# Designing a minibinder against a bacterial acyl-CoA thioesterase

Target sequence: MRFRHPVEVRFRDLDPMGHAHHTLPLIYFEEARAAYWREVAGRSGLEDIDYVIGEVQVRYHGRIRWPARLEVRVRVSHIGHKSIVTEYELRSAEGELLASGRIVQVMYDYRAGRSIPVPHELAERIRAFEGATGPGDPPIGAGGAS

Starting minibinder: GLRVEVKRARYRGRPVIRTVITYDDGRTIIIEFATPIPEALRGEVAETVERVVRQAPSLEEAPRLAAEELERLARQ

Predicted complex (target, then binder):
């Protein structure tokens, strides 16, 4: 996973017992996705949000401690006709896998209120970043995720 | 509406508890924990998670709320 987004666990992220909630990985994944969209996909600002969430998978492997510097690793694993599948790993500074995720983003035109095909320029930017191990071309004439 | 299913599953050979939330429009949320939940409580887990997820303001908030509830129930 080439894209890496640093995360600091905040004191306010702790539960009353002083532990970070297991649900924090989803917040960290959202932050990393926003960074990926900005830096790789060239989409920044609110008017550049061009997807809805279609599916979320999250796996919790270990506890998050405080204080800690963590890293979210991000990879687009598949580009479908109207969807983009993104995979996430939350790791400690020591490299321990704490959580993993797989999220399906469905491209969406908020003005029209409907899903749209993945724009060619978006797909090309993502493929260029991910390289040989990245997603392939969308299937011809087929729709859907994964 | 939505439906919640809780079942045993495996991820890369490790046992997990998989919670699948399916909306009427086909959207899905899947949450997997390595923390065990007693078999006898799986129905209560499904009902409780369904209630919490119905009240979630968005698809992005729903997985967080469900995971919090699953964690609470697993510690009982």
């Amino acid at each position: 996973m080439r894209f890496r987004h640093p995360v600091e666990v905040r004191f306010r992220d702790l539960d009353p017992m002083g532990h970070a909630h297991h649900t924090l990985p989803l917040i960290y994944f959202e932050e990393a996705r926003a960074a990926y969209w900005r830096e790789v996909a060239g989409r920044s600002g609110l008017e550049d949000i061009d997807y809805v969430i279609g599916e979320v998978q999250v796996r919790y492997h270990g506890r998050i401690r405080w204080p800690a510097r963590l890293e979210v690793r991000v990879r687009v694993s598949h580009i479908g006709h109207k969807s983009i599948v993104t995979e996430y790993e939350l790791r400690s500074a020591e490299g321990e896998l704490l959580a993993s995720g797989r999220i399906v983003q469905v491209m969406y035109d908020y003005r029209a209120g409907r899903s749209i095909p993945v724009p060619h320029e978006l797909a090309e930017r993502i493929r260029a970043f991910e390289g040989a191990t990245g997603p392939g071309d969308p299937p011809i004439g087929a729709g859907g995720a994964s | 509406g939505l439906r919640v299913e809780v079942k045993r599953a495996r991820y890369r050979g490790r046992p997990v508890i998989r919670t699948v939330i399916t909306y009427d429009d086909g959207r899905t949320i899947i949450i997997e924990f390595a923390t065990p939940i007693p078999e006898a409580l799986r129905g209560e887990v499904a009902e409780t998670v369904e209630r919490v997820v119905r009240q979630a303001p968005s698809l992005e908030e729903a997985p967080r709320l469900a995971a919090e509830e699953l964690e609470r129930l697993a510690r009982q």

All structures and binding outcomes here were predicted by computer, and none was measured.

## The strands and neighboring helix

The first variant, Lys7Gln/Ala34Val, was predicted to bind better than the starting design, which had no reliable bound arrangement. Val34, on the binder's third strand, lay against target Arg59 and His61 and formed a backbone hydrogen bond with target Tyr60. Gln7, on the first strand, made no lasting contact. Valine favors strands and may have steadied this edge, although neither mutation was tried alone. Both were carried forward.

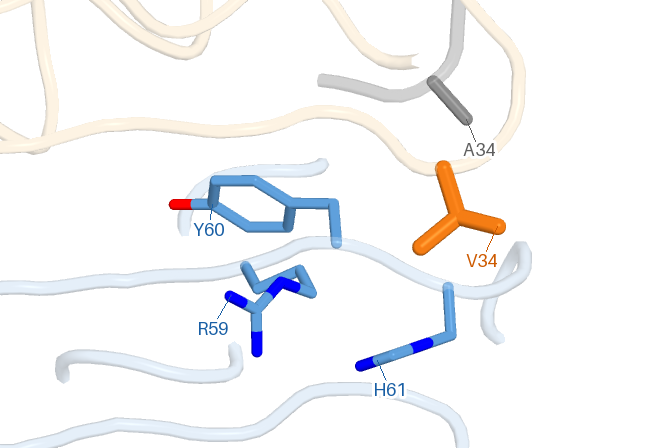
Ala34Val beside target Arg59, Tyr60 and His61, with the old side chain gray, the new one orange and target residues blue. Only one of the repeated predictions is pictured each time, with dashes for its possible hydrogen bonds; the description keeps to bonds found in a majority of the models.

Glu32Lys/Glu68Tyr was computed to be highly unfavorable and was dropped. Binder Glu32 had paired its backbone with target Val58 and Tyr60 and formed a salt bridge with target Arg59, while Glu68, on the binder's second helix, had touched target Thr23. The variant had no dependable pose. Lysine facing arginine could cause repulsion, but the bulky tyrosine may also have contributed.

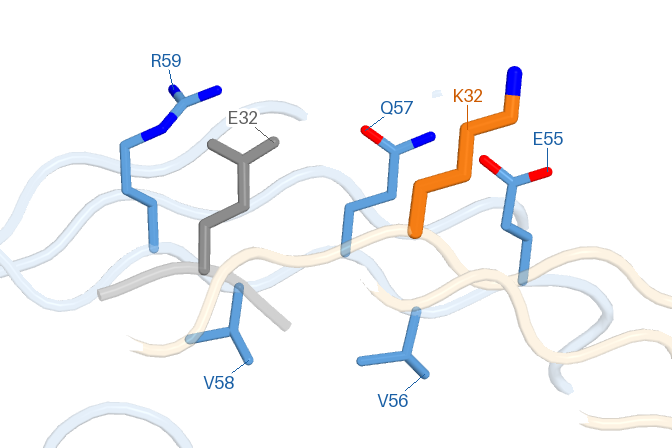
Glu32Lys laid onto the earlier design's pose, alongside target Glu55 through Arg59.

Ile17Asn was expected to hurt binding and was also set aside. Ile17, on the binder's second strand, had no persistent target contact, yet the bound arrangement became uncertain without it. A polar residue that suits strands poorly may have unsettled the binder's own fold.

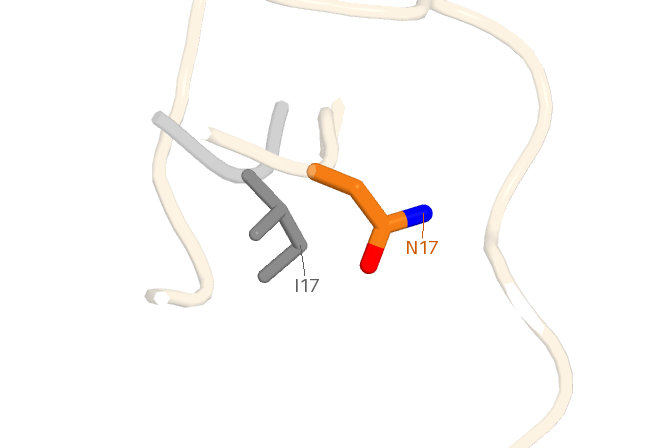
Ile17Asn, with no target residue near enough to draw.

## The binder's second helix

Pro63Ala was predicted to bind better and became the best design so far. Both residues rested on target Val56, and the gains appeared nearby: binder Leu59 picked up target Glu55 and Val56, and binder Glu60 formed a salt bridge with target Arg33. Proline lacks the backbone hydrogen that helices use for bonding, so alanine probably let the helix settle while remaining small.

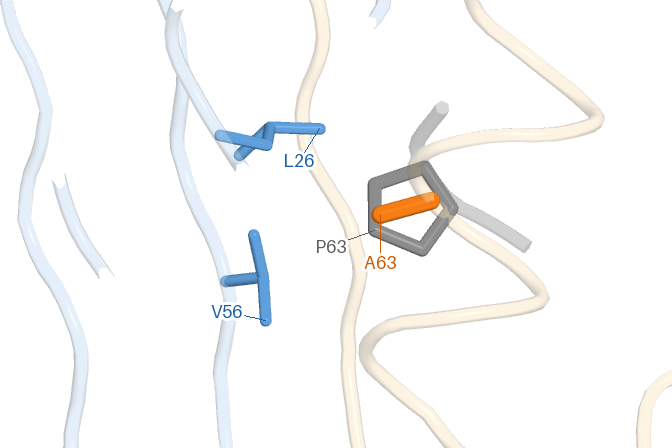
Pro63Ala near target Leu26 and Val56.

Glu71Tyr was computed to be favorable and was kept. Binder Glu71 had hydrogen-bonded to the backbone of target His22, but it also sat near the similarly charged target Asp15. Tyrosine stayed against His22 without that repulsion. Binder Glu68 took over the bond to the His22 backbone and also engaged target His21, while binder Arg75 no longer lay close to target Arg63. Relief of these charge conflicts plausibly explained the gain.

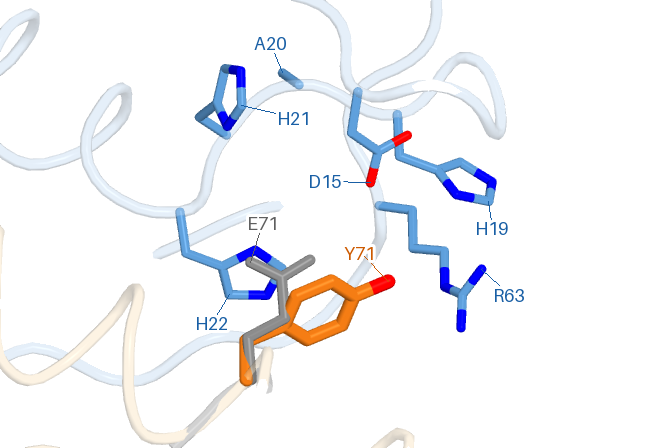
Glu71Tyr among target Asp15, His19, Ala20, His21, His22 and Arg63.

With Arg75Lys, predicted binding was essentially unchanged, so arginine stayed. Binder Arg75 had formed a salt bridge with target Asp15, whereas lysine found no regular partner. That bridge apparently contributed little.

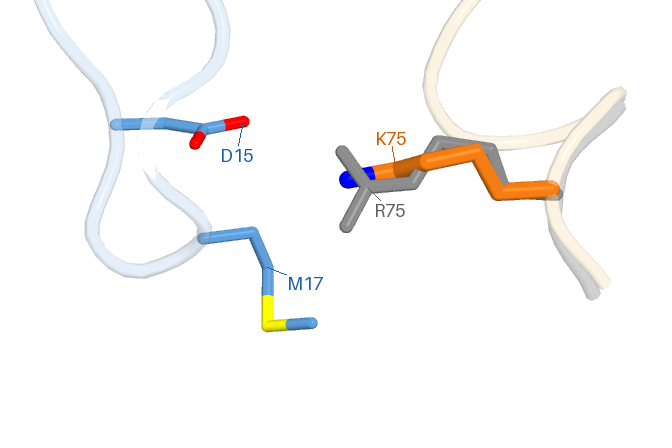
Arg75Lys near target Asp15 and Met17.

Phe33Val/Glu68Asn was computed to be roughly neutral and was not adopted. On the binder's third strand, valine retained phenylalanine's contact with target His22 but lost target Tyr60. Binder Asn68 kept a hydrogen bond to target His21, giving up its packing there and the bond to the His22 backbone. New contacts may have compensated: binder Ala67 reached target His22, and binder Tyr71 hydrogen-bonded to target Asp15.

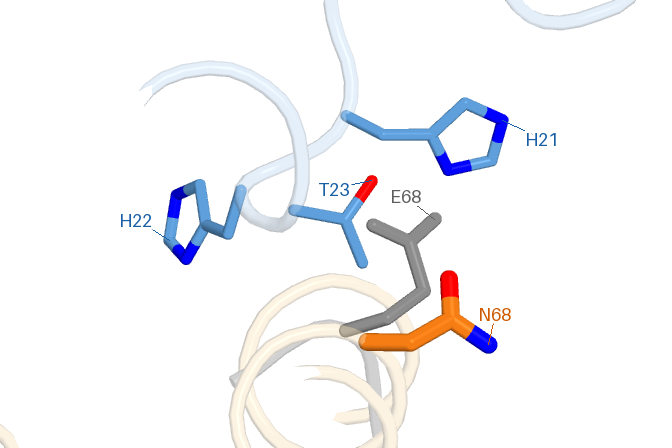
Glu68Asn beside target His21, His22 and Thr23.

Ala67His was predicted to bind much worse and was discarded. Binder Ala67 had nestled against target Tyr60. Histidine kept that contact and added packing and hydrogen bonds at target His22 and Thr23, but binder Glu68 lost its bond to the His22 backbone. The ring was probably too large for this space, whatever contacts it added.

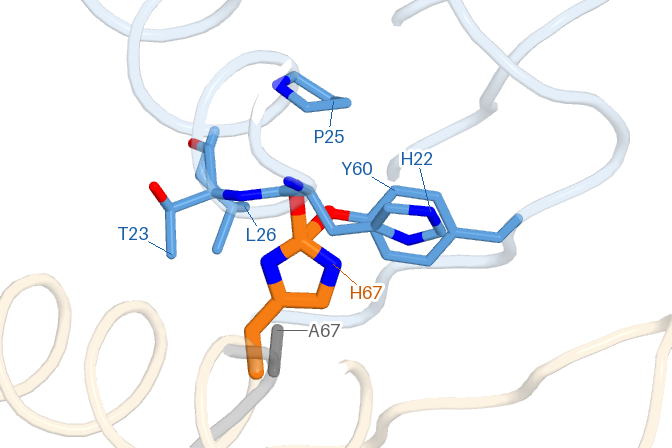
Ala67His among target His22, Thr23, Pro25, Leu26 and Tyr60.

Arg75His was expected neither to help nor to hurt, and the best design so far stood. The salt bridge to target Asp15 disappeared again. Binder Ala67 and Tyr71 gained contacts with target His22 and His19, respectively, while binder Glu68 stopped packing against target His21. Together with the lysine result, this suggested a tolerant position.

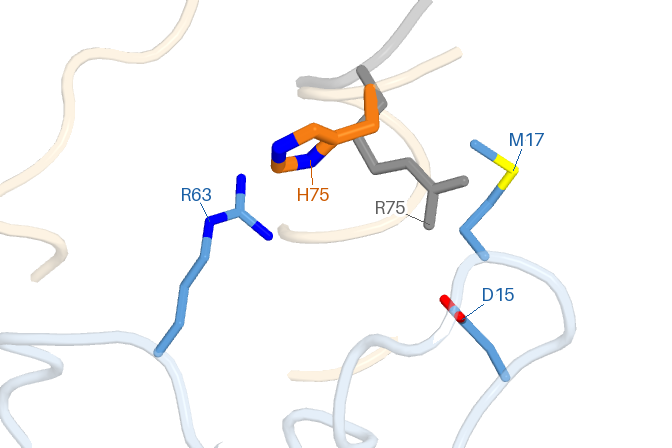
Arg75His near target Asp15, Met17 and Arg63.

## Where the two helices meet

Arg64Val was computed to be unfavorable, so arginine was retained. Binder Arg64 had stretched across Thr23, Leu26 and Ile27 of the target's helix and formed a salt bridge with target Glu30. Valine reached only Thr23 and Leu26, and binder Glu68 lost its bond to the target His22 backbone. Arginine seemed to suit this site by combining a long stem for packing with a charged tip.

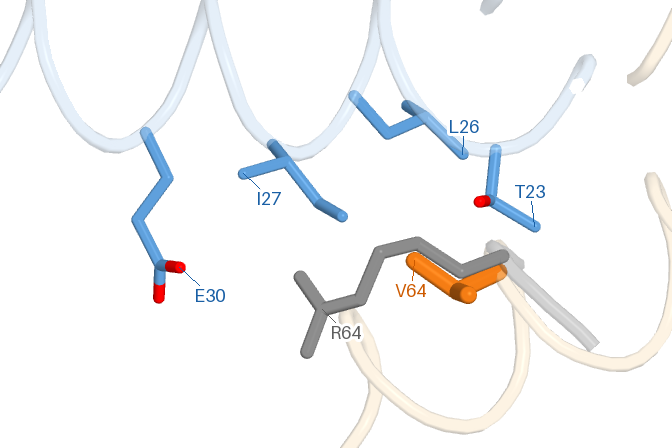
Arg64Val facing target Thr23, Leu26, Ile27 and Glu30.

Glu60Asp was predicted to bind worse and was not kept. Both binder residues formed a salt bridge with target Arg33, touched target Ile53 and sat near the negative target Glu30, so the contacts did not explain the difference. Aspartate's shorter reach or weaker preference for helices might have mattered.

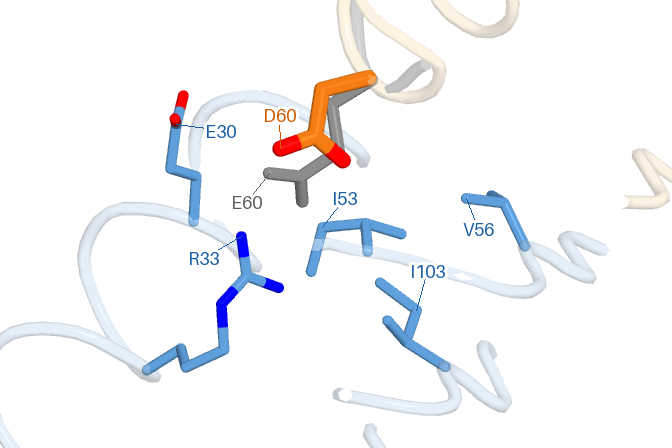
Glu60Asp with target Glu30, Arg33, Ile53, Val56 and Ile103.

Ala63Leu was expected to hurt considerably and was rejected. Leucine touched target Leu26 as well as Val56, and binder Glu68 gained packing against target His22. However, binder Leu59 lost target Glu55 and Val56, and binder Phe33 lost target His22. As at binder position 67, extra bulk probably pushed the helix out of its close fit.

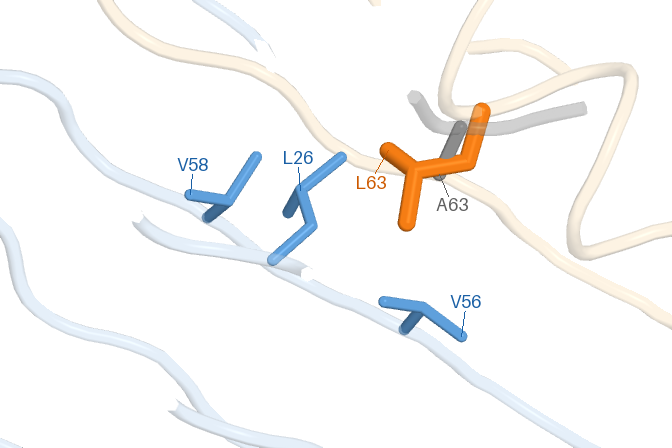
Ala63Leu between target Leu26, Val56 and Val58.

## The sheet and its surroundings

Val20Ala left predicted binding about the same and was not carried forward. Neither residue at this position on the binder's second strand held a consistent target contact, in keeping with the neutral result.

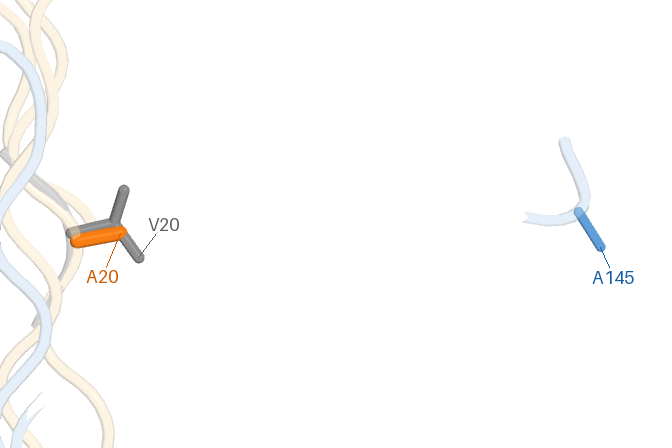
Val20Ala with target Ala145.

The variant Glu32Asp/Leu59Met was computed to be unfavorable and was dropped. Binder Asp32 preserved the strand pairing and the salt bridge with target Arg59. Binder Leu59 had covered target Ile53 through Val56, but methionine touched only Ile53 and Gly54. Target Val56 also lost binder Ala63, though it gained binder Ile29, and binder Arg18 came near the positive target Arg59. Poorer helix packing was a plausible cause, but the two mutations could not be separated.

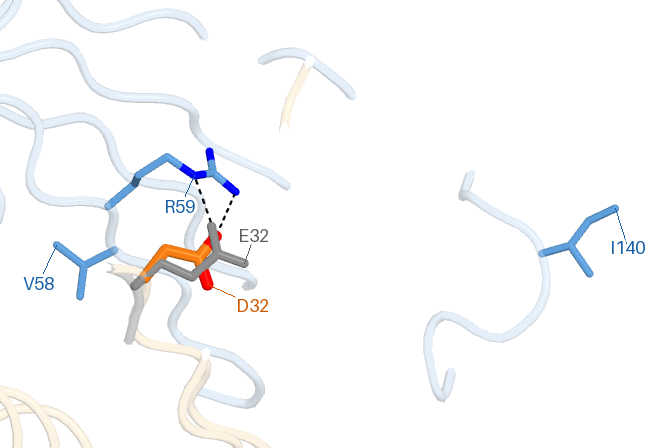
Glu32Asp near target Val58, Arg59 and Ile140.

Ile31Ser was predicted to bind worse, so isoleucine remained. From the binder's third strand it had pressed against target Val58 and Tyr60, which serine only grazed. Binder Phe33, Val34 and Ala63 also lost contacts, and new ones with target Ile140 did not make up for this. A sizable hydrophobic side chain here appeared to support the surrounding interface.

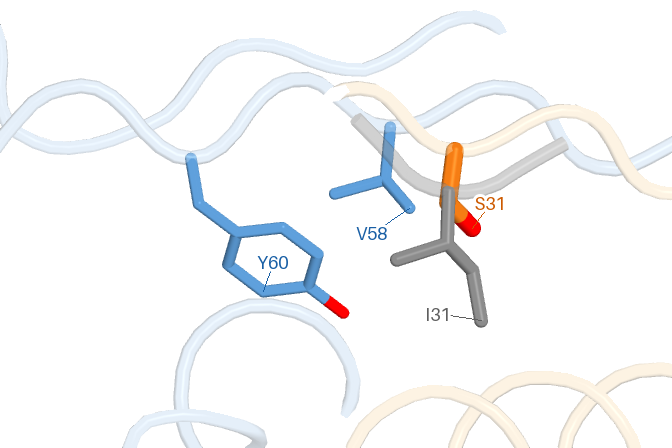
Ile31Ser opposite target Val58 and Tyr60.

Ile37Asn was expected to help and became the best design so far. Neither residue in this binder loop had a stable target contact, so the interface offered no explanation. Asparagine may simply have suited the loop's shape or exposure to water.

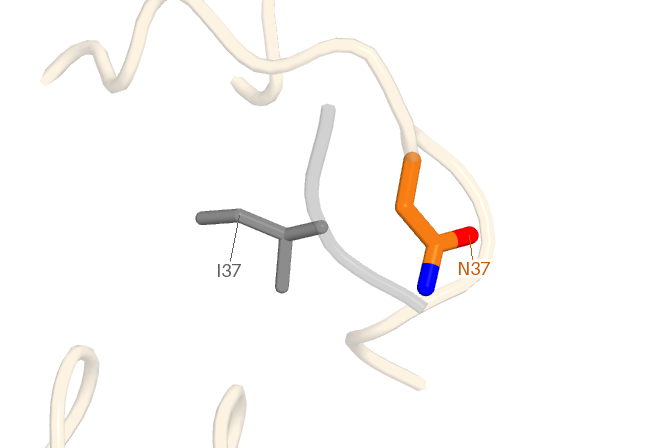
Ile37Asn, with no target residue within drawing range.

Glu60Arg, on the binder's second helix, was computed to be unfavorable and was not adopted. Arginine turned the repulsion with target Glu30 into a salt bridge, but gave up target Arg33 and Ile53. Binder Leu59 also lost target Val56, and binder Arg64 lost target Leu26 and Ile27. The new charge pair apparently came at the expense of helix packing.

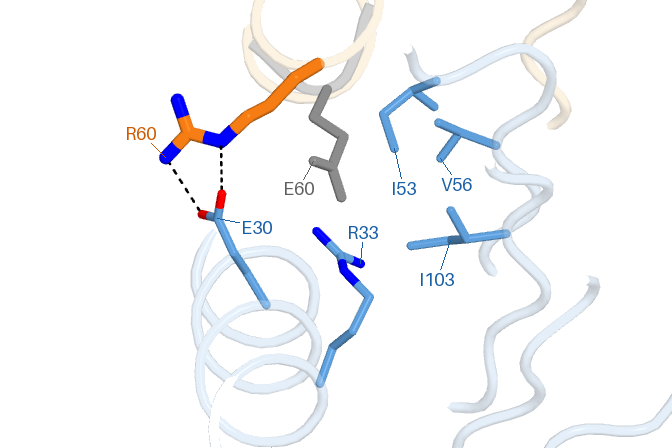
Glu60Arg with target Glu30, Arg33, Ile53, Val56 and Ile103.

## What this target wants from a binder

The best design overall carried Lys7Gln/Ala34Val/Pro63Ala/Glu71Tyr/Ile37Asn. It had a confidently modelled interface and was predicted to bind far better than the start.

Final sequence: GLRVEVQRARYRGRPVIRTVITYDDGRTIIIEFVTPNPEALRGEVAETVERVVRQAPSLEEAARLAAEELYRLARQ

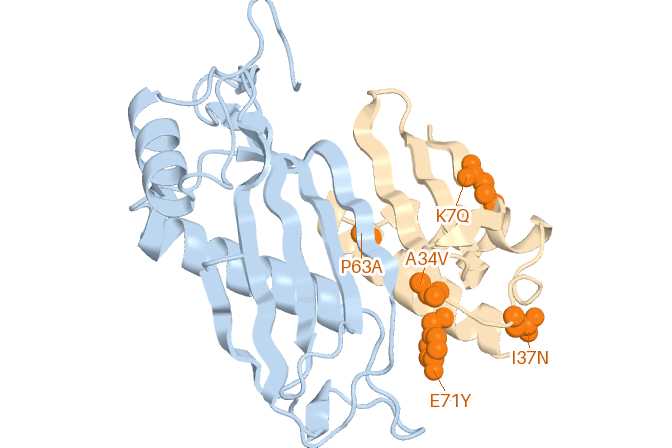
The final complex, with the target pale blue, the binder pale orange and side chains that differ from the start as orange spheres.

The predictions favored a binder strand that paired with the target's, using the backbones of binder Thr28, Ile30, Glu32 and Val34 against target Gly54, Val56, Val58 and Tyr60. Along it, they favored a substantial hydrophobic residue at binder position 31. An acid at 32, facing target Arg59, and valine at 34 also fitted, though neither was tested alone.

On the binder's second helix, they favored alanine at 63 and 67, glutamate at 60 toward target Arg33, arginine at 64 toward target Glu30, and tyrosine at 71 against target His22. Binder Leu59 covered target Ile53 through Val56, and binder Glu68 engaged target His21 and His22. Binder positions 20 and 75 tolerated the changes tried. Away from the interface, isoleucine was preferred at binder position 17 and asparagine at 37.

The predictions argued against proline at binder position 63, bulk at 63 or 67, shortened side chains at 31, 60 or 64, a positive charge at 60, and an acid at 71 near target Asp15. Added contacts did not pay off when they displaced the packing already in place.